Student: A phenylalanine on a loop stands out in this site on a nucleotide-binding universal stress UspA family protein from Halolamina.

The target sequence is: MYRILLPVDHDPDRLDEQLDALFDLPGQAELSVTVIHIHEEVDIPADEAGEYIIDSLNRDIAELQGIPETVDRAVSELEDAGIFDDLQTAVGEPIDEIIEAGESLDVDAYLLAAKRRSPVGKAIFGSVTQGIIARAEQPVIVA

The starting 69-residue minibinder is: SEEVKAFAKEMKESGMKGIAILIIKKKDKTETYIFDKNGNVIASFELKKDEDSLKEFWKKLKEAIKKAQ

A model of the two together, with the target as the first chain:
Amino acid sequence: MYRILLPVDHDPDRLDEQLDALFDLPGQAELSVTVIHIHEEVDIPADEAGEYIIDSLNRDIAELQGIPETVDRAVSELEDAGIFDDLQTAVGEPIDEIIEAGESLDVDAYLLAAKRRSPVGKAIFGSVTQGIIARAEQPVIVA
Amino acid sequence: SEEVKAFAKEMKESGMKGIAILIIKKKDKTETYIFDKNGNVIASFELKKDEDSLKEFWKKLKEAIKKAQ
Repeated sequence: MYRILLPVDHDPDRLDEQLDALFDLPGQAELSVTVIHIHEEVDIPADEAGEYIIDSLNRDIAELQGIPETVDRAVSELEDAGIFDDLQTAVGEPIDEIIEAGESLDVDAYLLAAKRRSPVGKAIFGSVTQGIIARAEQPVIVA
Repeated sequence: SEEVKAFAKEMKESGMKGIAILIIKKKDKTETYIFDKNGNVIASFELKKDEDSLKEFWKKLKEAIKKAQ
């Protein structure tokens, strides 16, 4: 049993790359995948009255944003493949929350997508991918 | 090989706490590269779609984690 943390945002192309790599692994029935989605907080400088409004918004932000279609698709495809374990959501800074979840769950690896690949084959990382690579003690798989 | 070099450069510039694995899917094969904390390739192999390749992947990954510590 190999436990994978799969962070999923709203980009369907990024999810396609993640799932493509995951399903290319032979013997995938040995995988146990937890999907995580982070609702990013609003972080706008404001005076004291504005900070109250922003704090109130952030308390409800998960409900206000809802679950992206990408997350629903990821869960459905993982369930169909028999390797879905859990969906976790959190509110906060994506890198912090993903690392905290990976440590709390004691995952065997993170599976992330590169932002895109250039015509000359250069991978371009998103800031979340770079941050996870810099901070994760467990292996980080980039697809 | 240029994608591997670009990935290694990004990892050296960003810093790494643990190891990283780059999976490159080509038309007729899937290549896997394992990088240590310094951004050096410490293992490479081709993923084949059979049970032995999956066991070998996870075995090599666990071995690389131990060596990186």

How do they meet?

Tutor: All structures and binding effects here are computed, and none is measured. That phenylalanine, target Phe125, lies against the binder's first helix. The binder's first strand pairs with target Val140 and Val142, and its second helix covers target Pro26 and Pro139.

Student: The first round is E3K. My claim is that it binds about as well as the start. True or false?

Tutor: False; it is predicted to bind worse. In the binder's first helix, Glu3 forms a salt bridge with target Arg117, whereas lysine only grazes target Ile124. A backbone hydrogen bond to target Ala136 also goes. A positive charge probably suits this spot less well.

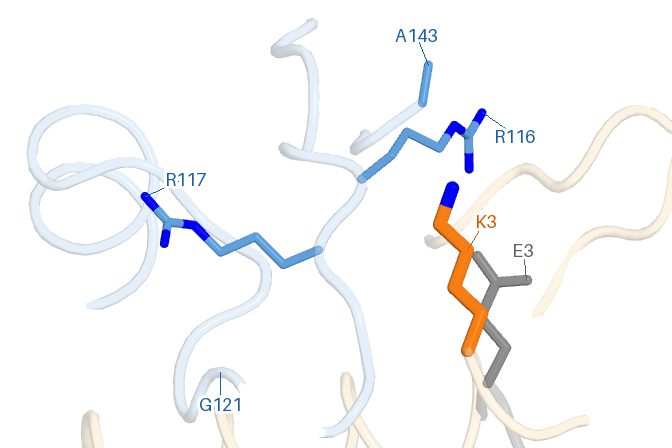
E3K with target Arg116, Arg117 and Gly121; the old side chain is gray, the new one orange and the target's residues blue. Each close-up shows one of several predicted models, with close polar atoms joined by dashes; the description keeps to bonds found in a majority of the models.

Student: Consider F7R. Does it raise, lower or preserve binding?

Tutor: It preserves predicted binding. Binder Phe7, in the first helix, rests against target Phe125 and Val142, and arginine against Ala123 and Phe125. Its long carbon chain may partly replace the ring. The start remains the working design, which changes only when a mutation improves on it.

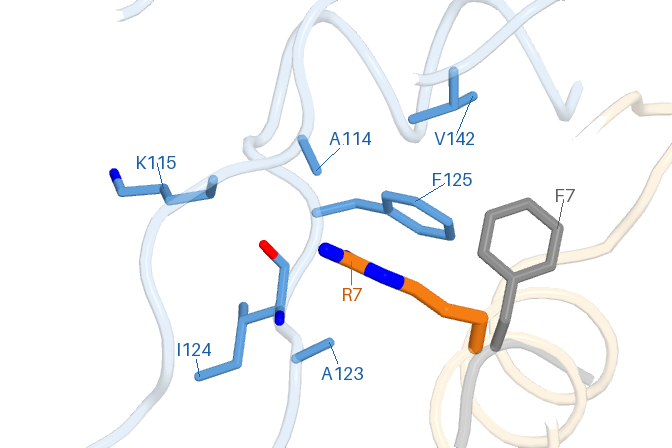
F7R with target Ala123, Phe125 and Val142.

Student: True or false: W58R would favor binding.

Tutor: True, as modelled. Binder Trp58, in the second helix, lies against target Tyr2 and Ile4. Arginine trades that packing for a salt bridge with target Glu30, suggesting that a complementary charge is worth more here than a large ring. W58R joins the working design.

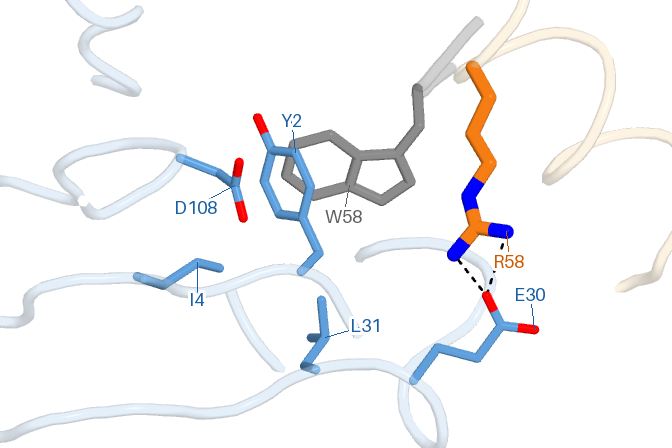
W58R with target Tyr2, Ile4 and Glu30.

Student: Does S53A make the binder less effective?

Tutor: Yes, the prediction is weaker binding. Binder Ser53, in the second helix, has no stable partner, while alanine touches target Pro26. Binder Lys49 gains a salt bridge to target Asp24, but binder Lys17 leaves target Ala136. These mixed changes don't clearly explain the decline.

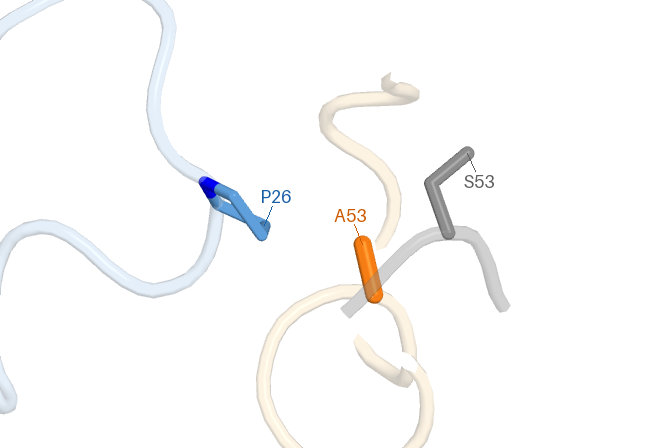
S53A with target Pro26.

Student: I claim that S14V and the working design bind about equally.

Tutor: False; the variant is expected to bind worse. Binder Ser14, in the first helix, only brushes target Gln130 and Ala134. Valine packs against both and against target Phe125, but binder Lys17 loses its hold on target Ile133 and Ala136. A wholly nonpolar side chain here may unsettle the binder's adjoining loop.

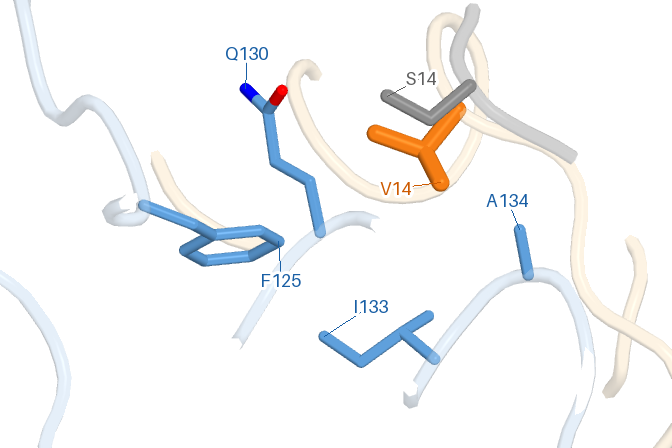
S14V with target Phe125, Gln130 and Ala134.

Student: Does A20G raise, lower or preserve binding?

Tutor: It lowers predicted binding sharply. In the binder's first strand, alanine and glycine alike only skim target Val140, but contacts with target Ile133 and Ala136 disappear elsewhere. Glycine's flexibility probably weakens the strand that pairs with the target.

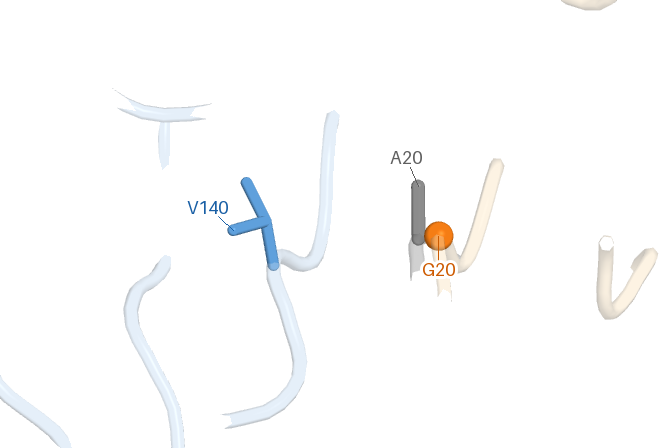
A20G with target Val140.

Student: True or false: F7Y+K49Q would favor binding.

Tutor: True, by prediction. Binder Tyr7 keeps target Phe125 and exchanges target Ile124, Ile133 and Val142 for Ala114 and Ala123. In a binder loop, Lys49 hardly reaches target Phe23 and Asp24, whereas glutamine hydrogen-bonds to the target backbone at Phe23, Asp24 and Leu25. An amide suits this role because it can both donate and accept. This round cannot divide the credit, and both mutations are carried forward.

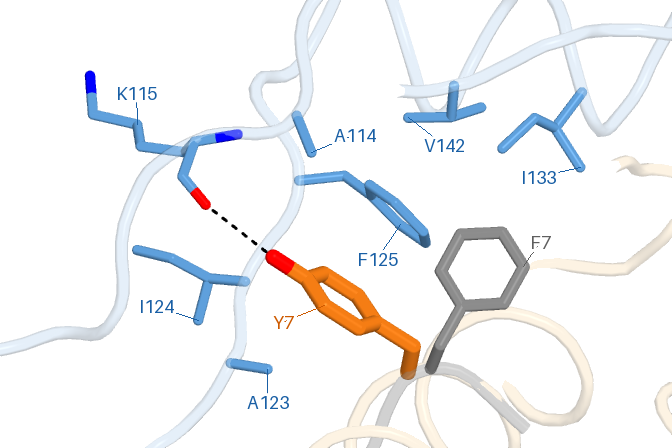
F7Y with target Ala114, Ala123 and Phe125.

Student: Does K17H+Q49Y render the binder less effective?

Tutor: Yes, far less in the model. At binder loop position 17, histidine keeps lysine's packing and adds a backbone bond to target Ala134, but loses the salt bridge with target Glu137. Binder Tyr49 gives up glutamine's hydrogen bonds and merely grazes target Asp24. Either loss could be responsible.

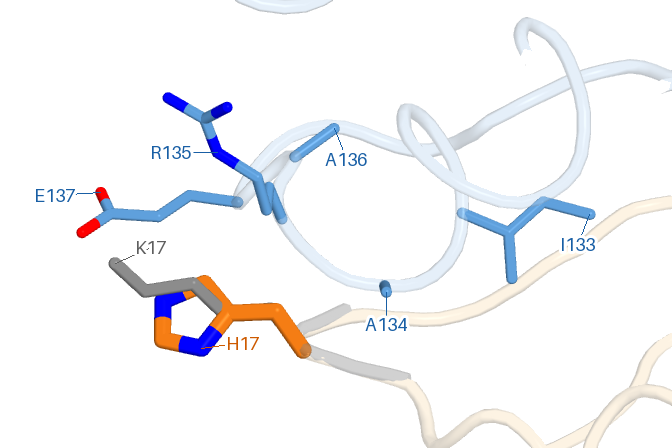
K17H with target Ile133, Ala134 and Glu137.

Student: Suppose I say L22P binds about as well as the working design.

Tutor: False; predicted binding is far worse. Binder Leu22 sits against target Val142, which proline scarcely reaches. Proline also lacks a backbone NH and fits strands poorly, so it probably distorts the binder's pairing strand.

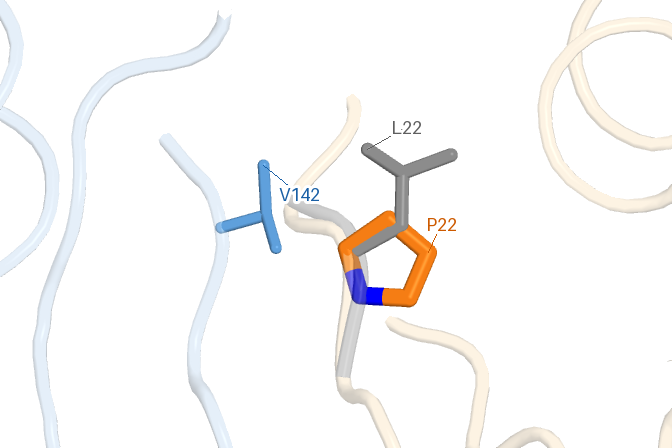
L22P with target Val142.

Student: Consider L61W. Does binding rise, fall or hold?

Tutor: It is predicted to hold. In the binder's second helix, Leu61 touches target Pro139, while tryptophan reaches target Leu25 and Ile141. Binder Gln49 loses its bonds to target Phe23 and Asp24, so gains and losses may cancel. Leucine stays.

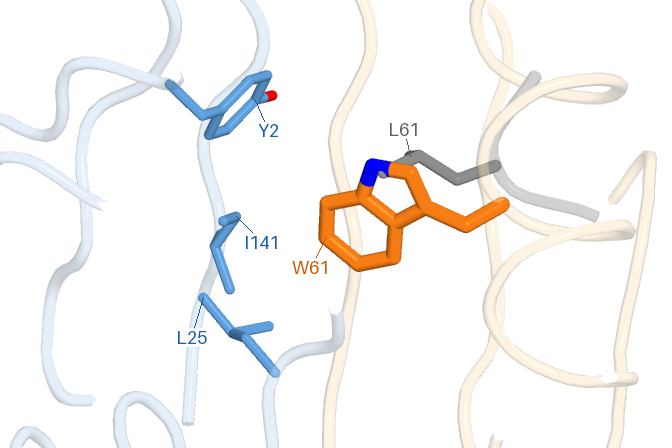
L61W, with the old binder laid onto the new pose, beside target Tyr2, Leu25 and Ile141.

Student: True or false: S14T would favor binding.

Tutor: False; computed binding is about unchanged. Binder Ser14 now hydrogen-bonds to target Gln130, and threonine packs against that residue instead. Threonine is branched like valine but keeps a hydroxyl, which may be why it is better tolerated.

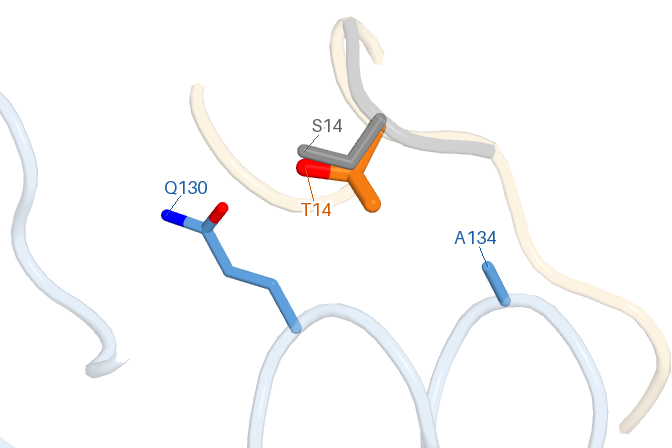
S14T with target Gln130 and Ala134.

Student: Does L61T make the binder less effective?

Tutor: No, it is predicted to be far more effective. Threonine gives up most of leucine's contact with target Pro139. Meanwhile binder Phe57 shifts from target Pro26 to Leu25, and binder Lys25 settles against target Asp24. A smaller side chain may let the helix seat better, though the contacts don't explain so large a gain. L61T enters the working design.

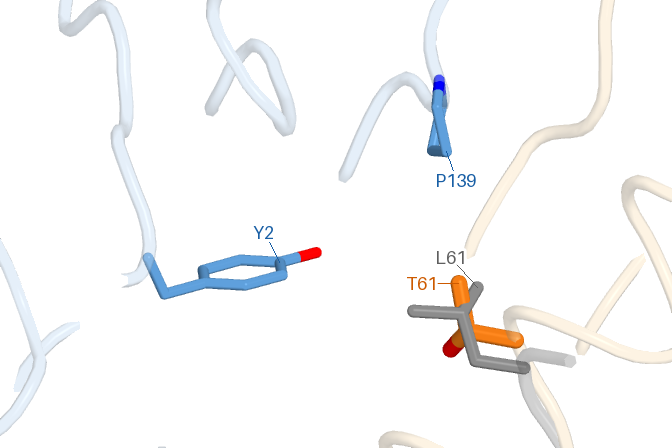
L61T with target Tyr2 and Pro139.

Student: My claim for D52A is about equal binding. True or false?

Tutor: True, as computed. Neither aspartate nor alanine at this spot in the binder's second helix has a lasting target contact, so the charge appears dispensable.

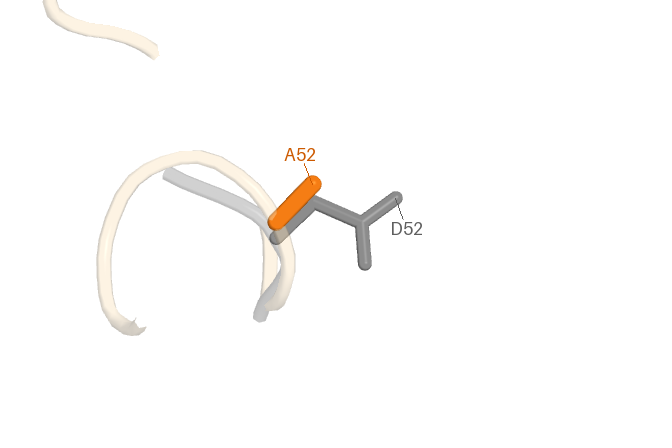
D52A, with no target residue close enough to draw.

Student: What does G15F+I19E do to binding?

Tutor: It lowers predicted binding greatly. Binder Gly15, in a loop, lightly touches target Ile133 and Ala134, while binder Ile19, in the first strand, covers target Pro139 and pairs with target Val140. The variant has no reliably placed complex, so its contacts can't be read. Crowding the loop or burying a charge could each do harm.

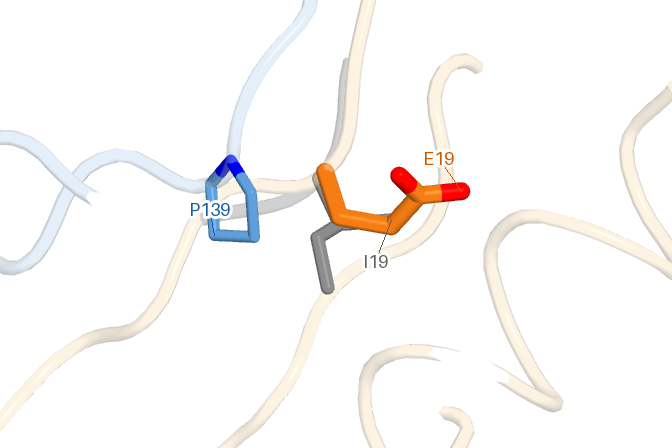
I19E with target Pro139.

Student: True or false: G18F would favor binding.

Tutor: False; it is expected to make little difference. In the binder's loop, Gly18 makes a backbone hydrogen bond with target Ala136. Phenylalanine replaces that with packing along target Glu137, Gln138 and Pro139, apparently an even trade.

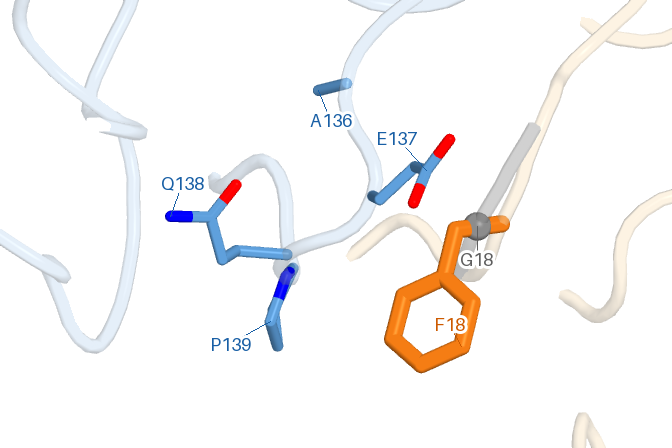
G18F with target Ala136, Glu137, Gln138 and Pro139.

Student: Does E2V leave the binder less effective?

Tutor: No, about equally effective in the model. Neither side chain engages the target steadily from the start of the binder's first helix, which fits a neutral result.

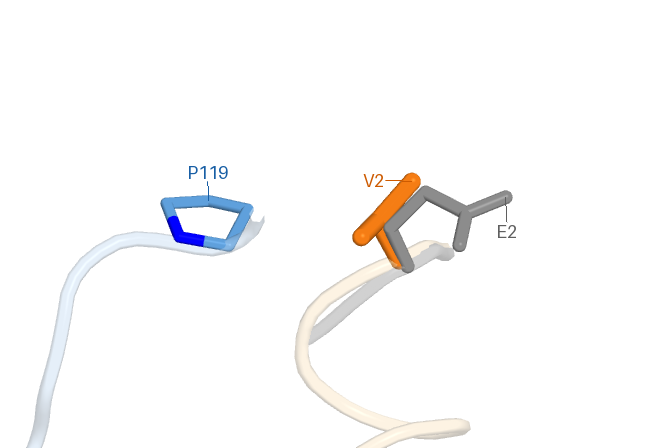
E2V with target Pro119.

Student: I claim that I19Q matches the working design.

Tutor: False; it is predicted to bind far worse. Binder Ile19's packing against target Pro139 and its backbone bond to target Val140 both fade to glancing contacts. With this position changed alone, the likely lesson is that the proline ring needs a hydrophobic partner to hold the strand in place.

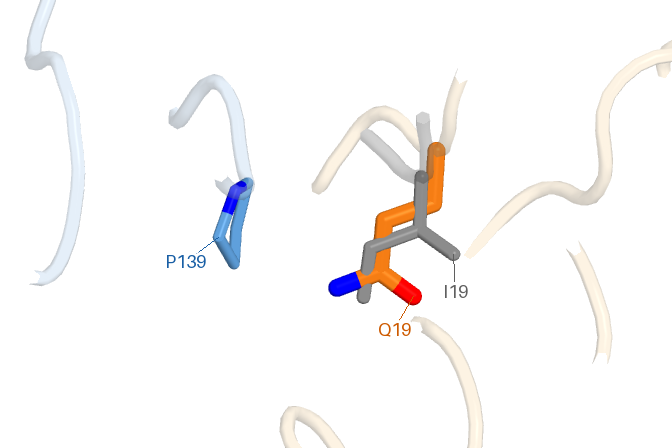
I19Q with target Pro139.

Student: Consider Q49K. Does it raise, lower or preserve binding?

Tutor: It lowers modelled binding. Binder Lys49 keeps the hydrogen bond to the backbone of target Phe23 but loses those to Asp24 and Leu25. This reversal suggests that glutamine contributes in its own right, while the contribution of binder Tyr7 remains unknown.

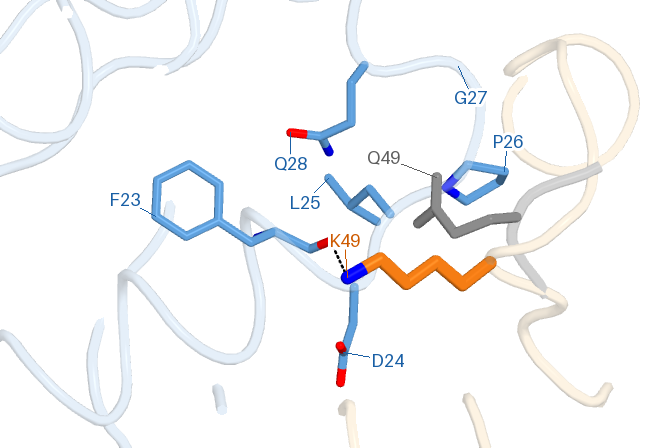
Q49K with target Phe23, Asp24 and Leu25.

Student: True or false: E3A would favor binding.

Tutor: False; it is predicted to disfavor it. Binder Glu3 has no stable target contact in this design, nor does alanine, so direct contacts don't explain the drop. Further away, binder Lys17 loses target Ile133 and Ala136. Since lysine also fares worse at position 3, glutamate may help by stabilizing the start of the helix or through longer-range attraction.

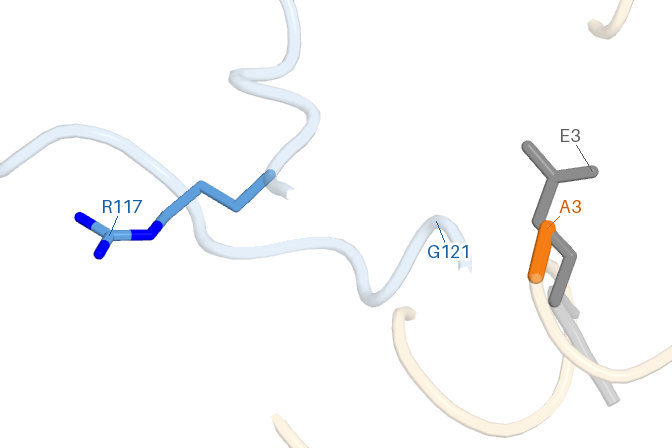
E3A with target Arg117 and Gly121.

Student: Which design is best overall?

Tutor: The one carrying F7Y+K49Q+W58R+L61T. It is predicted to bind far better than the start, with a confidently modelled interface.

Its sequence is: SEEVKAYAKEMKESGMKGIAILIIKKKDKTETYIFDKNGNVIASFELKQDEDSLKEFRKKTKEAIKKAQ

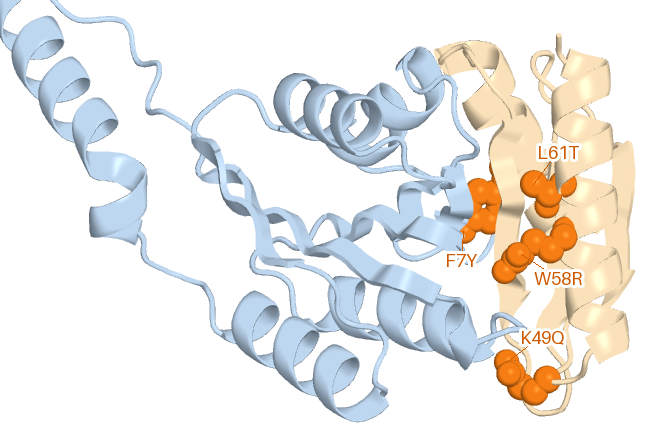
The final complex, with the target pale blue, the binder pale orange and the side chains changed by F7Y+K49Q+W58R+L61T as orange spheres.

Student: So what does this target want from a binder?

Tutor: The predictions favor an intact binder strand, with Ile19, Ile21 and Ile23 pairing along target Val140 and Val142 and laying hydrophobic side chains over target Pro139 and Ile141. Beside it, binder position 7 needs a side chain that can pack against target Phe125, though not necessarily a ring.

Around that core, they favor matched polar groups: binder Gln49 for the target backbone from Phe23 to Leu25, and binder Arg58 for target Glu30, with binder Lys17 retained opposite target Glu137. On the binder, they also prefer threonine to leucine or tryptophan at 61, serine or threonine at 14, serine at 53 and glutamate at 3.

They disfavor a polar residue at binder position 19, glycine at 20 and proline at 22. Extra packing alone, as at binder positions 14, 18 and 53, brings no predicted gain.